Client: The target is an archaeal 6-pyruvoyl tetrahydropterin synthase family protein: MYLSIDGWKSNFTFSAGHMIPAHKKCSRLHGHTYAVHARVHGEQDKSGMIVDFAVVKDAMRKIVDELDHRVLLPKKGVVKEKNEVTIIEDGKRYVFPETDVVLIDVPSLTAENLAKYVLEKICKEIKNENISEIEIGISEGWGQDAWVSKRL

The starting nanobody, numbered sequentially, is: QVQLQESGGGLVQAGDSLRLSCAASGRISSTYWMGWFRQAPGKEREFVAASGDAEMYADSVKGRFTISRNNAKNTVYLQMNSLKPEDTAVYYCVAFRFTGKMTTPEVEENGYWGQGTQVTVSS

Backbone model:
């Protein structure tokens, strides 16, 4: 059996800015309203108790809140000095207050890579032997959904 | 006392779609889950799908069935696509206080059952 969470319906949404290096238009600073979707696969235990859905939702709320109203940048390729984060992309210099930025350990902030990051974060929050697989989807407004999964 | 009225059952061919509806008469708390169990001939009732503060599905219906709910009408819907002969069953609407369990005994203790609607899928 699986739990399905539609991020649009359940308000697991956030607004964030990013840029995709080496892409003509997407290399400019721009943003989306994102939705985070989840499918959590598991079985009932011998008492009939299923996955603790409050833990899943709390993990989703936590990551959404951490990403909301931020600029998402790759962890590699930035310079951190004092309270600022500097990135140079295609000869352009961008400087942000450190508190406006989330540094993410992915090659680029595509929907697919963001989904991998969110999946990893949620999997660390969920420690339940009844869960067999977690799927995470990321929507970028009118964009296609990007889905990733991990068996536990 | 709450009564659940199912509709939308019938005879269809494999690959067809069908939409079940269930309306509750009387008061149901907005915190109740509403959903569907089914019982095939000679089998026990099994969970199909339910909607509350999230949505749950049996693995056997993944990608084929979609549950939706209109809280203002106290109505739950089950959209059944790509129907298979093994989906042949009596489909029971349920409304229950979710305690963390999704079993027939739990729903009997904490909720209400409809009378059921027959869905028959021919090959």
């Amino acid at each position: 059996m699986y739990l399905s969470i539609d991020g649009w319906k359940s308000n697991f949404t956030f607004s964030a800015g990013h840029m995709i290096p080496a892409h003509k238009k997407c290399s400019r600073l721009h943003g989306h309203t994102y939705a985070v979707h989840a499918r959590v696969h598991g079985e009932q235990d011998k008492s009939g108790m299923i996955v603790d859905f409050a833990v899943v939702k709390d993990a989703m709320r936590k990551i959404v809140d951490e990403l909301d109203h931020r600029v998402l940048l790759p962890k590699k390729g930035v310079v951190k000095e004092k309270n600022e984060v500097t990135i140079i992309e295609d000869g352009k210099r961008y400087v942000f207050p450190e508190t406006d930025v989330v540094l993410i350990d992915v090659p680029s902030l595509t929907a697919e890579n963001l989904a991998k990051y969110v999946l990893e974060k949620i999997c660390k929050e969920i420690k339940n032997e009844n869960i067999s697989e977690i799927e995470i989807g990321i929507s970028e407004g009118w964009g296609q959904d990007a889905w990733v999964s991990k068996r536990l | 006392q709450v009564q659940l009225q199912e509709s939308g059952g019938g005879l269809v061919q494999a690959g067809d779609s069908l939409r079940l509806s269930c309306a509750a008469s009387g008061r149901i708390s907005s915190t109740y889950w509403m959903g569907w169990f089914r019982q095939a001939p000679g089998k026990e009732r099994e969970f199909v799908a339910a909607s509350g503060d999230a949505e749950m599905y049996a693995d056997s219906v993944k990608g084929r069935f979609t549950i939706s709910r209109n809280n203002a009408k106290n109505t739950v819907y089950l959209q059944m696509n790509s129907l298979k002969p093994e989906d042949t069953a009596v489909y029971y609407c349920v409304a229950f206080r979710f305690t963390g369990k999704m079993t027939t005994p739990e729903v009997e203790e904490n909720g209400y059952w409809g009378q059921g609607t027959q869905v028959t899928v021919s090959s």

Consultant: All structures and binding effects here are computational predictions, with no experimental measurements behind them.

Client: G100 in the binder's CDR3 makes a backbone hydrogen bond with the target's I50. I'm curious whether G100W leaves the target bound more firmly.

Consultant: No, far less firmly, by prediction. No reliable pose emerges. Glycine may allow a close backbone approach that tryptophan's bulk obstructs.

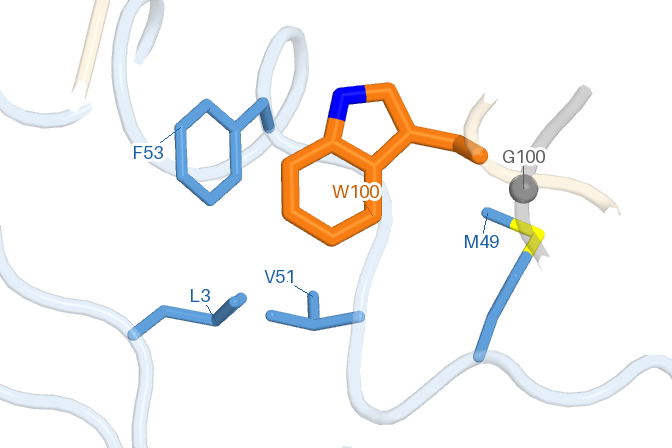
G100W near target L3, M49, V51 and F53, with the old side chain gray, the new one orange and target residues blue. Only one of the repeated predictions is pictured each time, with dashes for its possible hydrogen bonds; only those that persist from model to model count as bonds in the text.

Client: D53 in CDR2 forms a salt bridge and a backbone hydrogen bond with the target's K57. Does D53K improve or worsen binding?

Consultant: It worsens predicted binding sharply, leaving no credible placement. The likely cause is that an attractive charge pair becomes two repelling lysines.

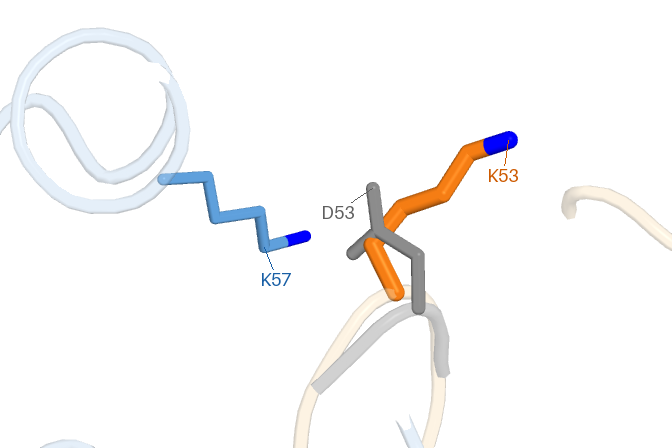
D53K overlaid on the earlier pose, beside target K57.

Client: If we introduce D53P at that same contact with target K57, should we expect improvement?

Consultant: No, expect a steep decline, again without a dependable pose. Proline brings no repulsion, so losing the acid may be damaging enough, though its ring could also distort the loop.

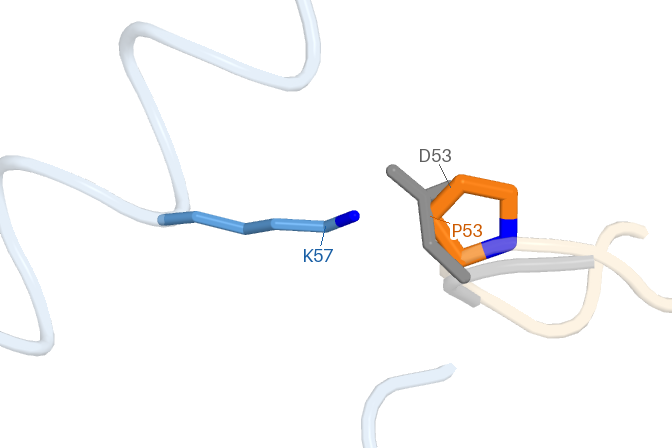
D53P overlaid on the earlier pose, beside target K57.

Client: T31 in CDR1 has no consistent target contact. Would replacing the parent sequence with T31S improve our hit?

Consultant: No, it's predicted to be a lateral change, so T31 stays. Serine makes no lasting contact either, and the missing methyl group presumably matters little here.

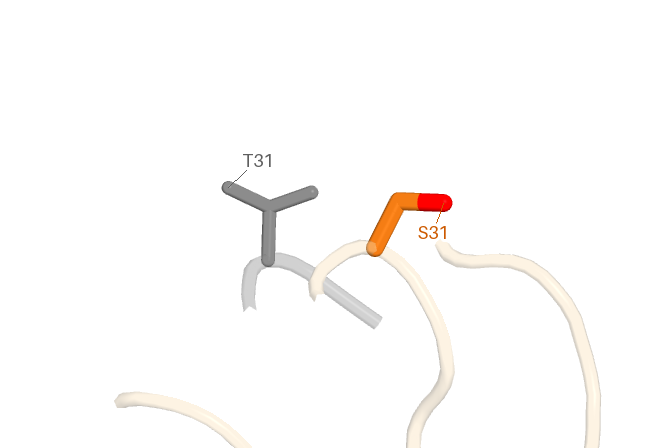
T31S, with no target residue close enough to draw.

Client: Estimate whether G100L, at the backbone link to target I50, improves, impairs or maintains binding.

Consultant: It likely impairs it severely, and the predicted pose is unreliable. Leucine is smaller than tryptophan, yet may still crowd the target or disfavor a bend that glycine allows.

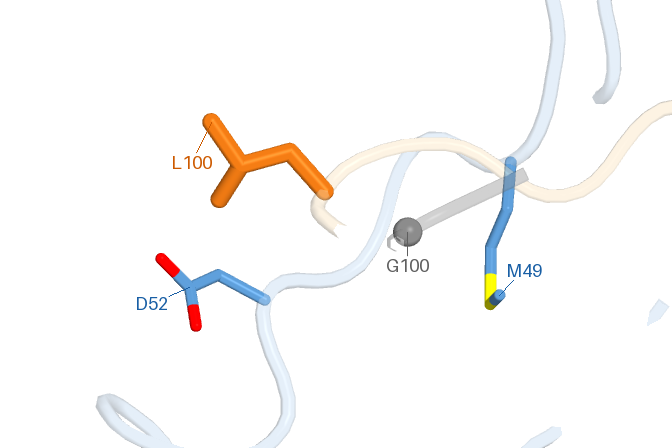
G100L near target M49 and D52.

Client: A54 in CDR2 only grazes the target's L3, S4 and K57. Does A54L hold the target more firmly than the parent sequence?

Consultant: Yes, more firmly in the model, and it becomes the parent sequence. Leucine nestles against target L3, I5, F53 and K57, probably filling a largely hydrophobic space that alanine leaves open. The binder's D59 also gains a hydrogen bond to target H41.

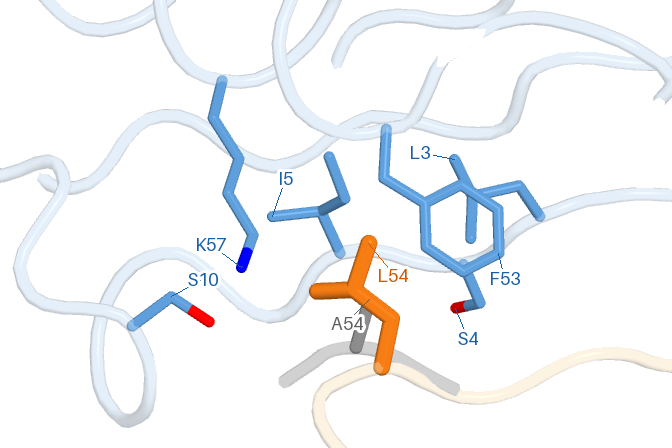
A54L among target L3, S4, I5, S10, F53 and K57.

Client: With L54 against target L3, I5, F53 and K57, can you tell me whether L54W improves or worsens binding?

Consultant: It worsens predicted binding, so leucine stays. Tryptophan keeps only the L3 contact. The binder also loses D53's salt bridge, W33's contact with target F53 and M56's with target L3. The ring seems too large, displacing its neighbors.

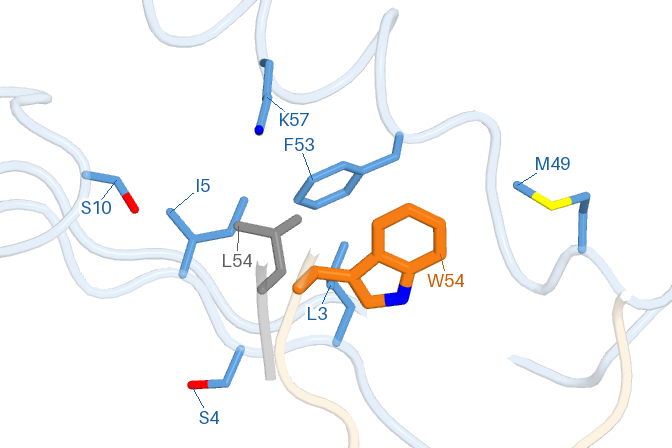
L54W among target L3, S4, I5, S10, M49, F53 and K57.

Client: D59 in CDR2 touches target M1 and hydrogen-bonds to its backbone and to H41. Should we expect a gain from D59F?

Consultant: No, expect no meaningful change, and D59 stays. Phenylalanine gives up those bonds but rests against H41, while the binder's M102 gains a backbone hydrogen bond to target Q44. The gains and losses may cancel.

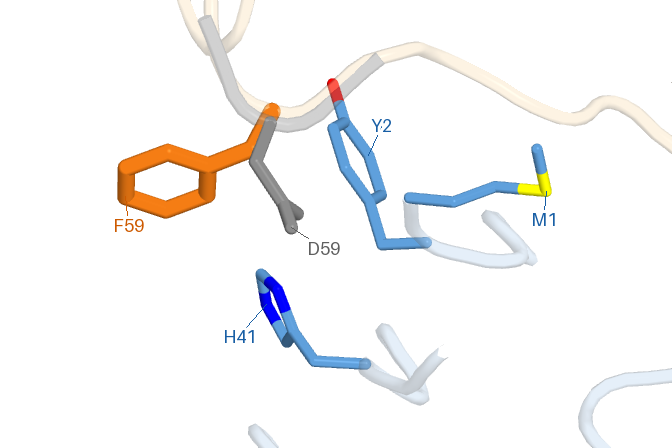
D59F near target M1, Y2 and H41.

Client: M56 in CDR2 lies against the target's M1, L3, I50 and F53. Would M56F improve our hit?

Consultant: No, it's a major predicted setback. Phenylalanine touches the same residues, so the contacts don't explain it. Perhaps a rigid ring fits poorly where methionine can flex.

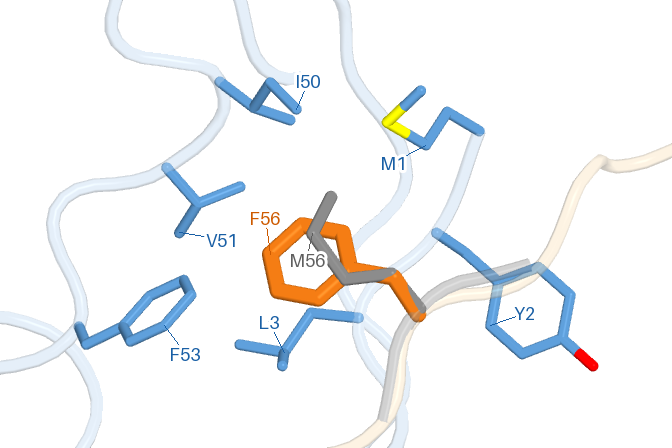
M56F among target M1, Y2, L3, I50, V51 and F53.

Client: K101 in CDR3 rests on the target's S47 and G48. What's your estimate for K101W?

Consultant: It likely impairs binding greatly, with no trustworthy pose predicted. This target loop may accommodate a slender, flexible side chain but not a broad ring.

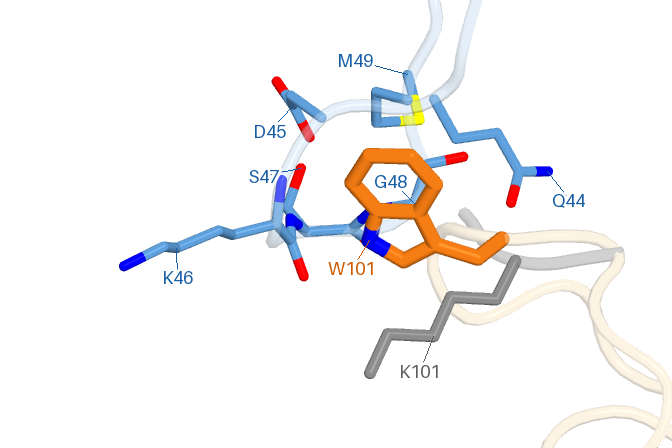
K101W overlaid on the earlier pose, beside target Q44 through M49.

Client: Y57 in CDR2 pairs its backbone with target Y2 and touches both Y2 and S4. Is the target held more firmly with Y57P?

Consultant: No, much less firmly, by prediction, and the binder finds no convincing position. Proline lacks both the aromatic ring and a backbone amide hydrogen, so it probably disrupts pairing with the target's strand.

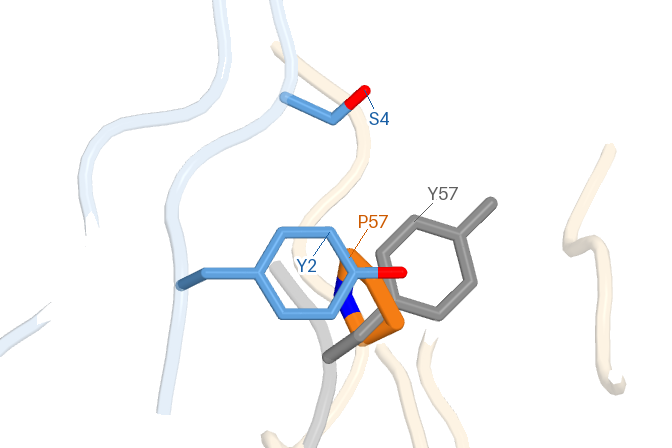
Y57P overlaid on the earlier pose, beside target Y2 and S4.

Client: In the parent sequence, G100's backbone now hydrogen-bonds with target M49. Does G100Y improve or worsen binding?

Consultant: It worsens predicted binding drastically, with no settled pose. Like tryptophan and leucine, tyrosine suggests that this spot has little room for a large side chain.

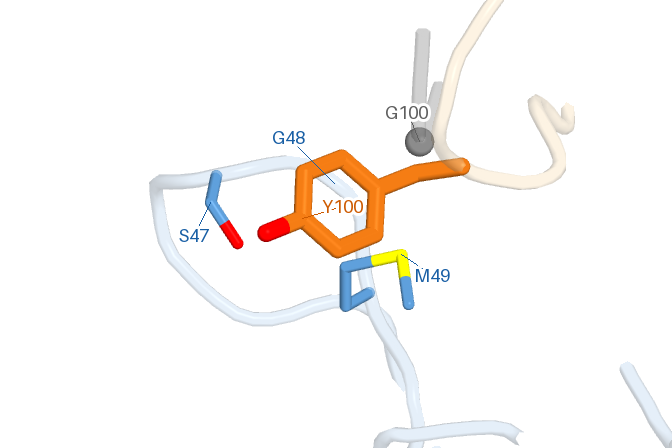
G100Y overlaid on the earlier pose, beside target S47, G48 and M49.

Client: If we introduce Y57W, where tyrosine touches target Y2 and S4 and pairs with Y2's backbone, should the binder improve?

Consultant: Yes, improvement is expected, and this design becomes the parent sequence. Tryptophan loses S4 but keeps both interactions with Y2, which its broader ring may cover better. The binder's M56 also reaches Y2, and M102 gains a backbone hydrogen bond to target Q44.

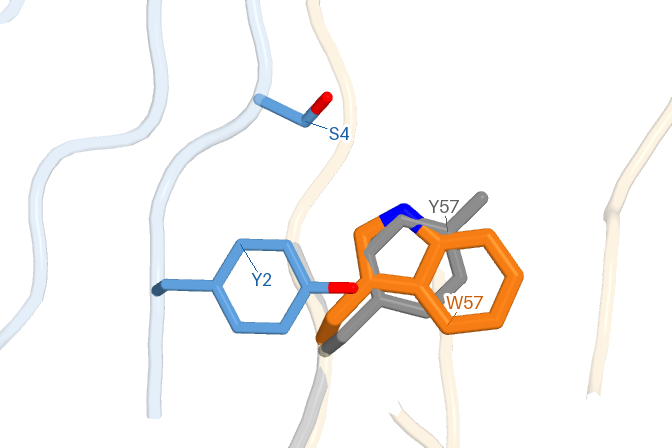
Y57W beside target Y2 and S4.

Client: Y32 in CDR1 makes no persistent contact with the target. Would moving to Y32D improve our hit?

Consultant: No, the prediction is a setback. Aspartate doesn't engage the target either, but the binder's D59 stops packing against target M1, and its K62 against H41. The effect looks indirect, possibly through altered loop support.

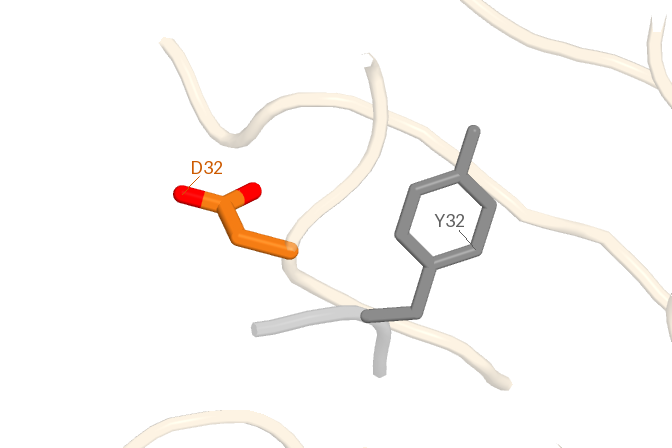
Y32D, with no target residue close enough to draw.

Client: W57 leans on target Y2 and pairs with its backbone. Estimate the effect of W57R.

Consultant: It likely impairs binding badly. Arginine keeps both modelled interactions and even adds a hydrogen bond to Y2, so contacts alone don't account for it. An aromatic surface may matter more here than another polar bond.

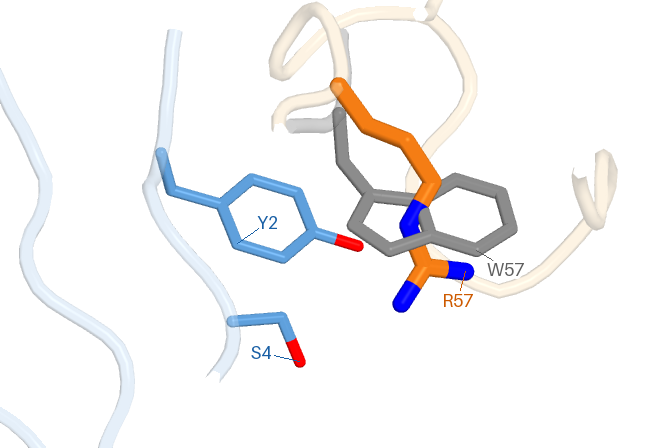
W57R beside target Y2 and S4.

Client: D59 touches target M1, hydrogen-bonds to its backbone and to H41, and sits near the negatively charged target E43. Does D59E give a firmer hold?

Consultant: Yes, a firmer one is predicted, making this the parent sequence. Glutamate preserves the M1 and H41 interactions, and its charge is no longer close to E43. The extra reach probably eases repulsion.

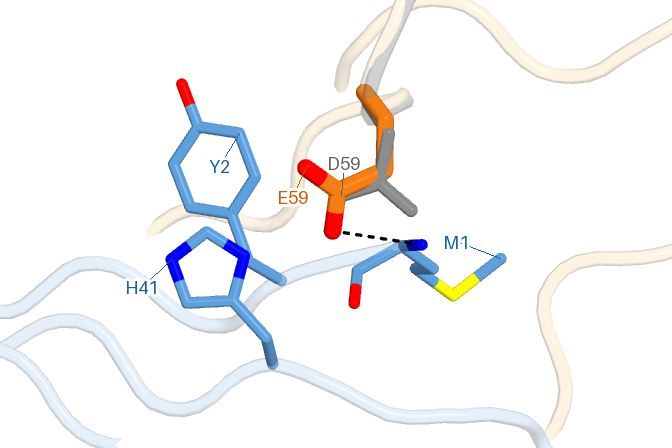
D59E near target M1, Y2 and H41.

Client: M56 now contacts target M1, Y2, L3 and F53. Can you tell me whether M56L improves or worsens binding?

Consultant: Neither; it looks neutral in the prediction, so methionine stays. Leucine loses Y2 but retains the others, suggesting that a similarly sized aliphatic side chain suffices.

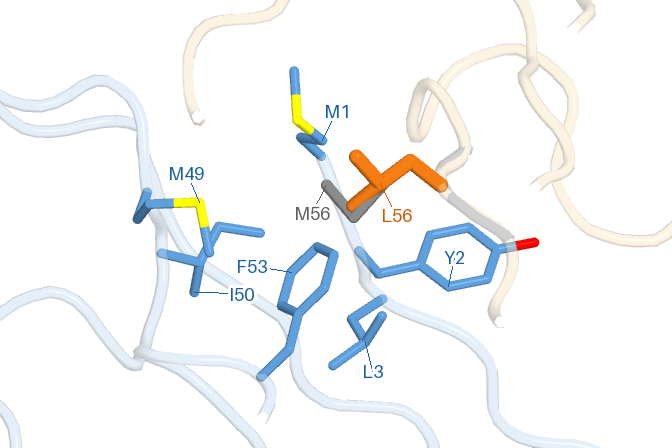
M56L among target M1, Y2, L3, M49, I50 and F53.

Client: Which design comes out best overall?

Consultant: A54L/Y57W/D59E, predicted to bind far better than the start, with moderate confidence in its interface: QVQLQESGGGLVQAGDSLRLSCAASGRISSTYWMGWFRQAPGKEREFVAASGDLEMWAESVKGRFTISRNNAKNTVYLQMNSLKPEDTAVYYCVAFRFTGKMTTPEVEENGYWGQGTQVTVSS

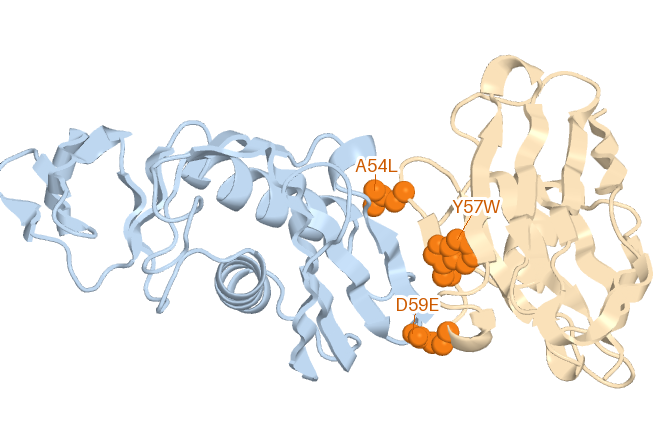
The final complex, with the target pale blue, the binder pale orange and the changed side chains as orange spheres.

Client: What does this target want from a binder?

Consultant: The predictions favor a CDR2 that pairs along the target's first strand, E55 with S4 and W57 with Y2. Position 57 prefers an aromatic ring, especially tryptophan. The hydrophobic patch around target L3 and F53 suits medium aliphatic side chains: leucine at binder position 54, and methionine or leucine at 56. Keep an acid at 53 for target K57, and glutamate at 59 for target M1 and H41. In CDR3, glycine at 100 and lysine at 101 suit the target loop around G48 and M49.

The binder's W33, F47, K62, F98 and M102 also make modelled contacts, though no swap tests them. The predictions argue against aromatic bulk at 54, 56 or 101, large side chains at 100, proline or positive charge at 53 or 57, and aspartate at 32, even though that position makes no steady target contact.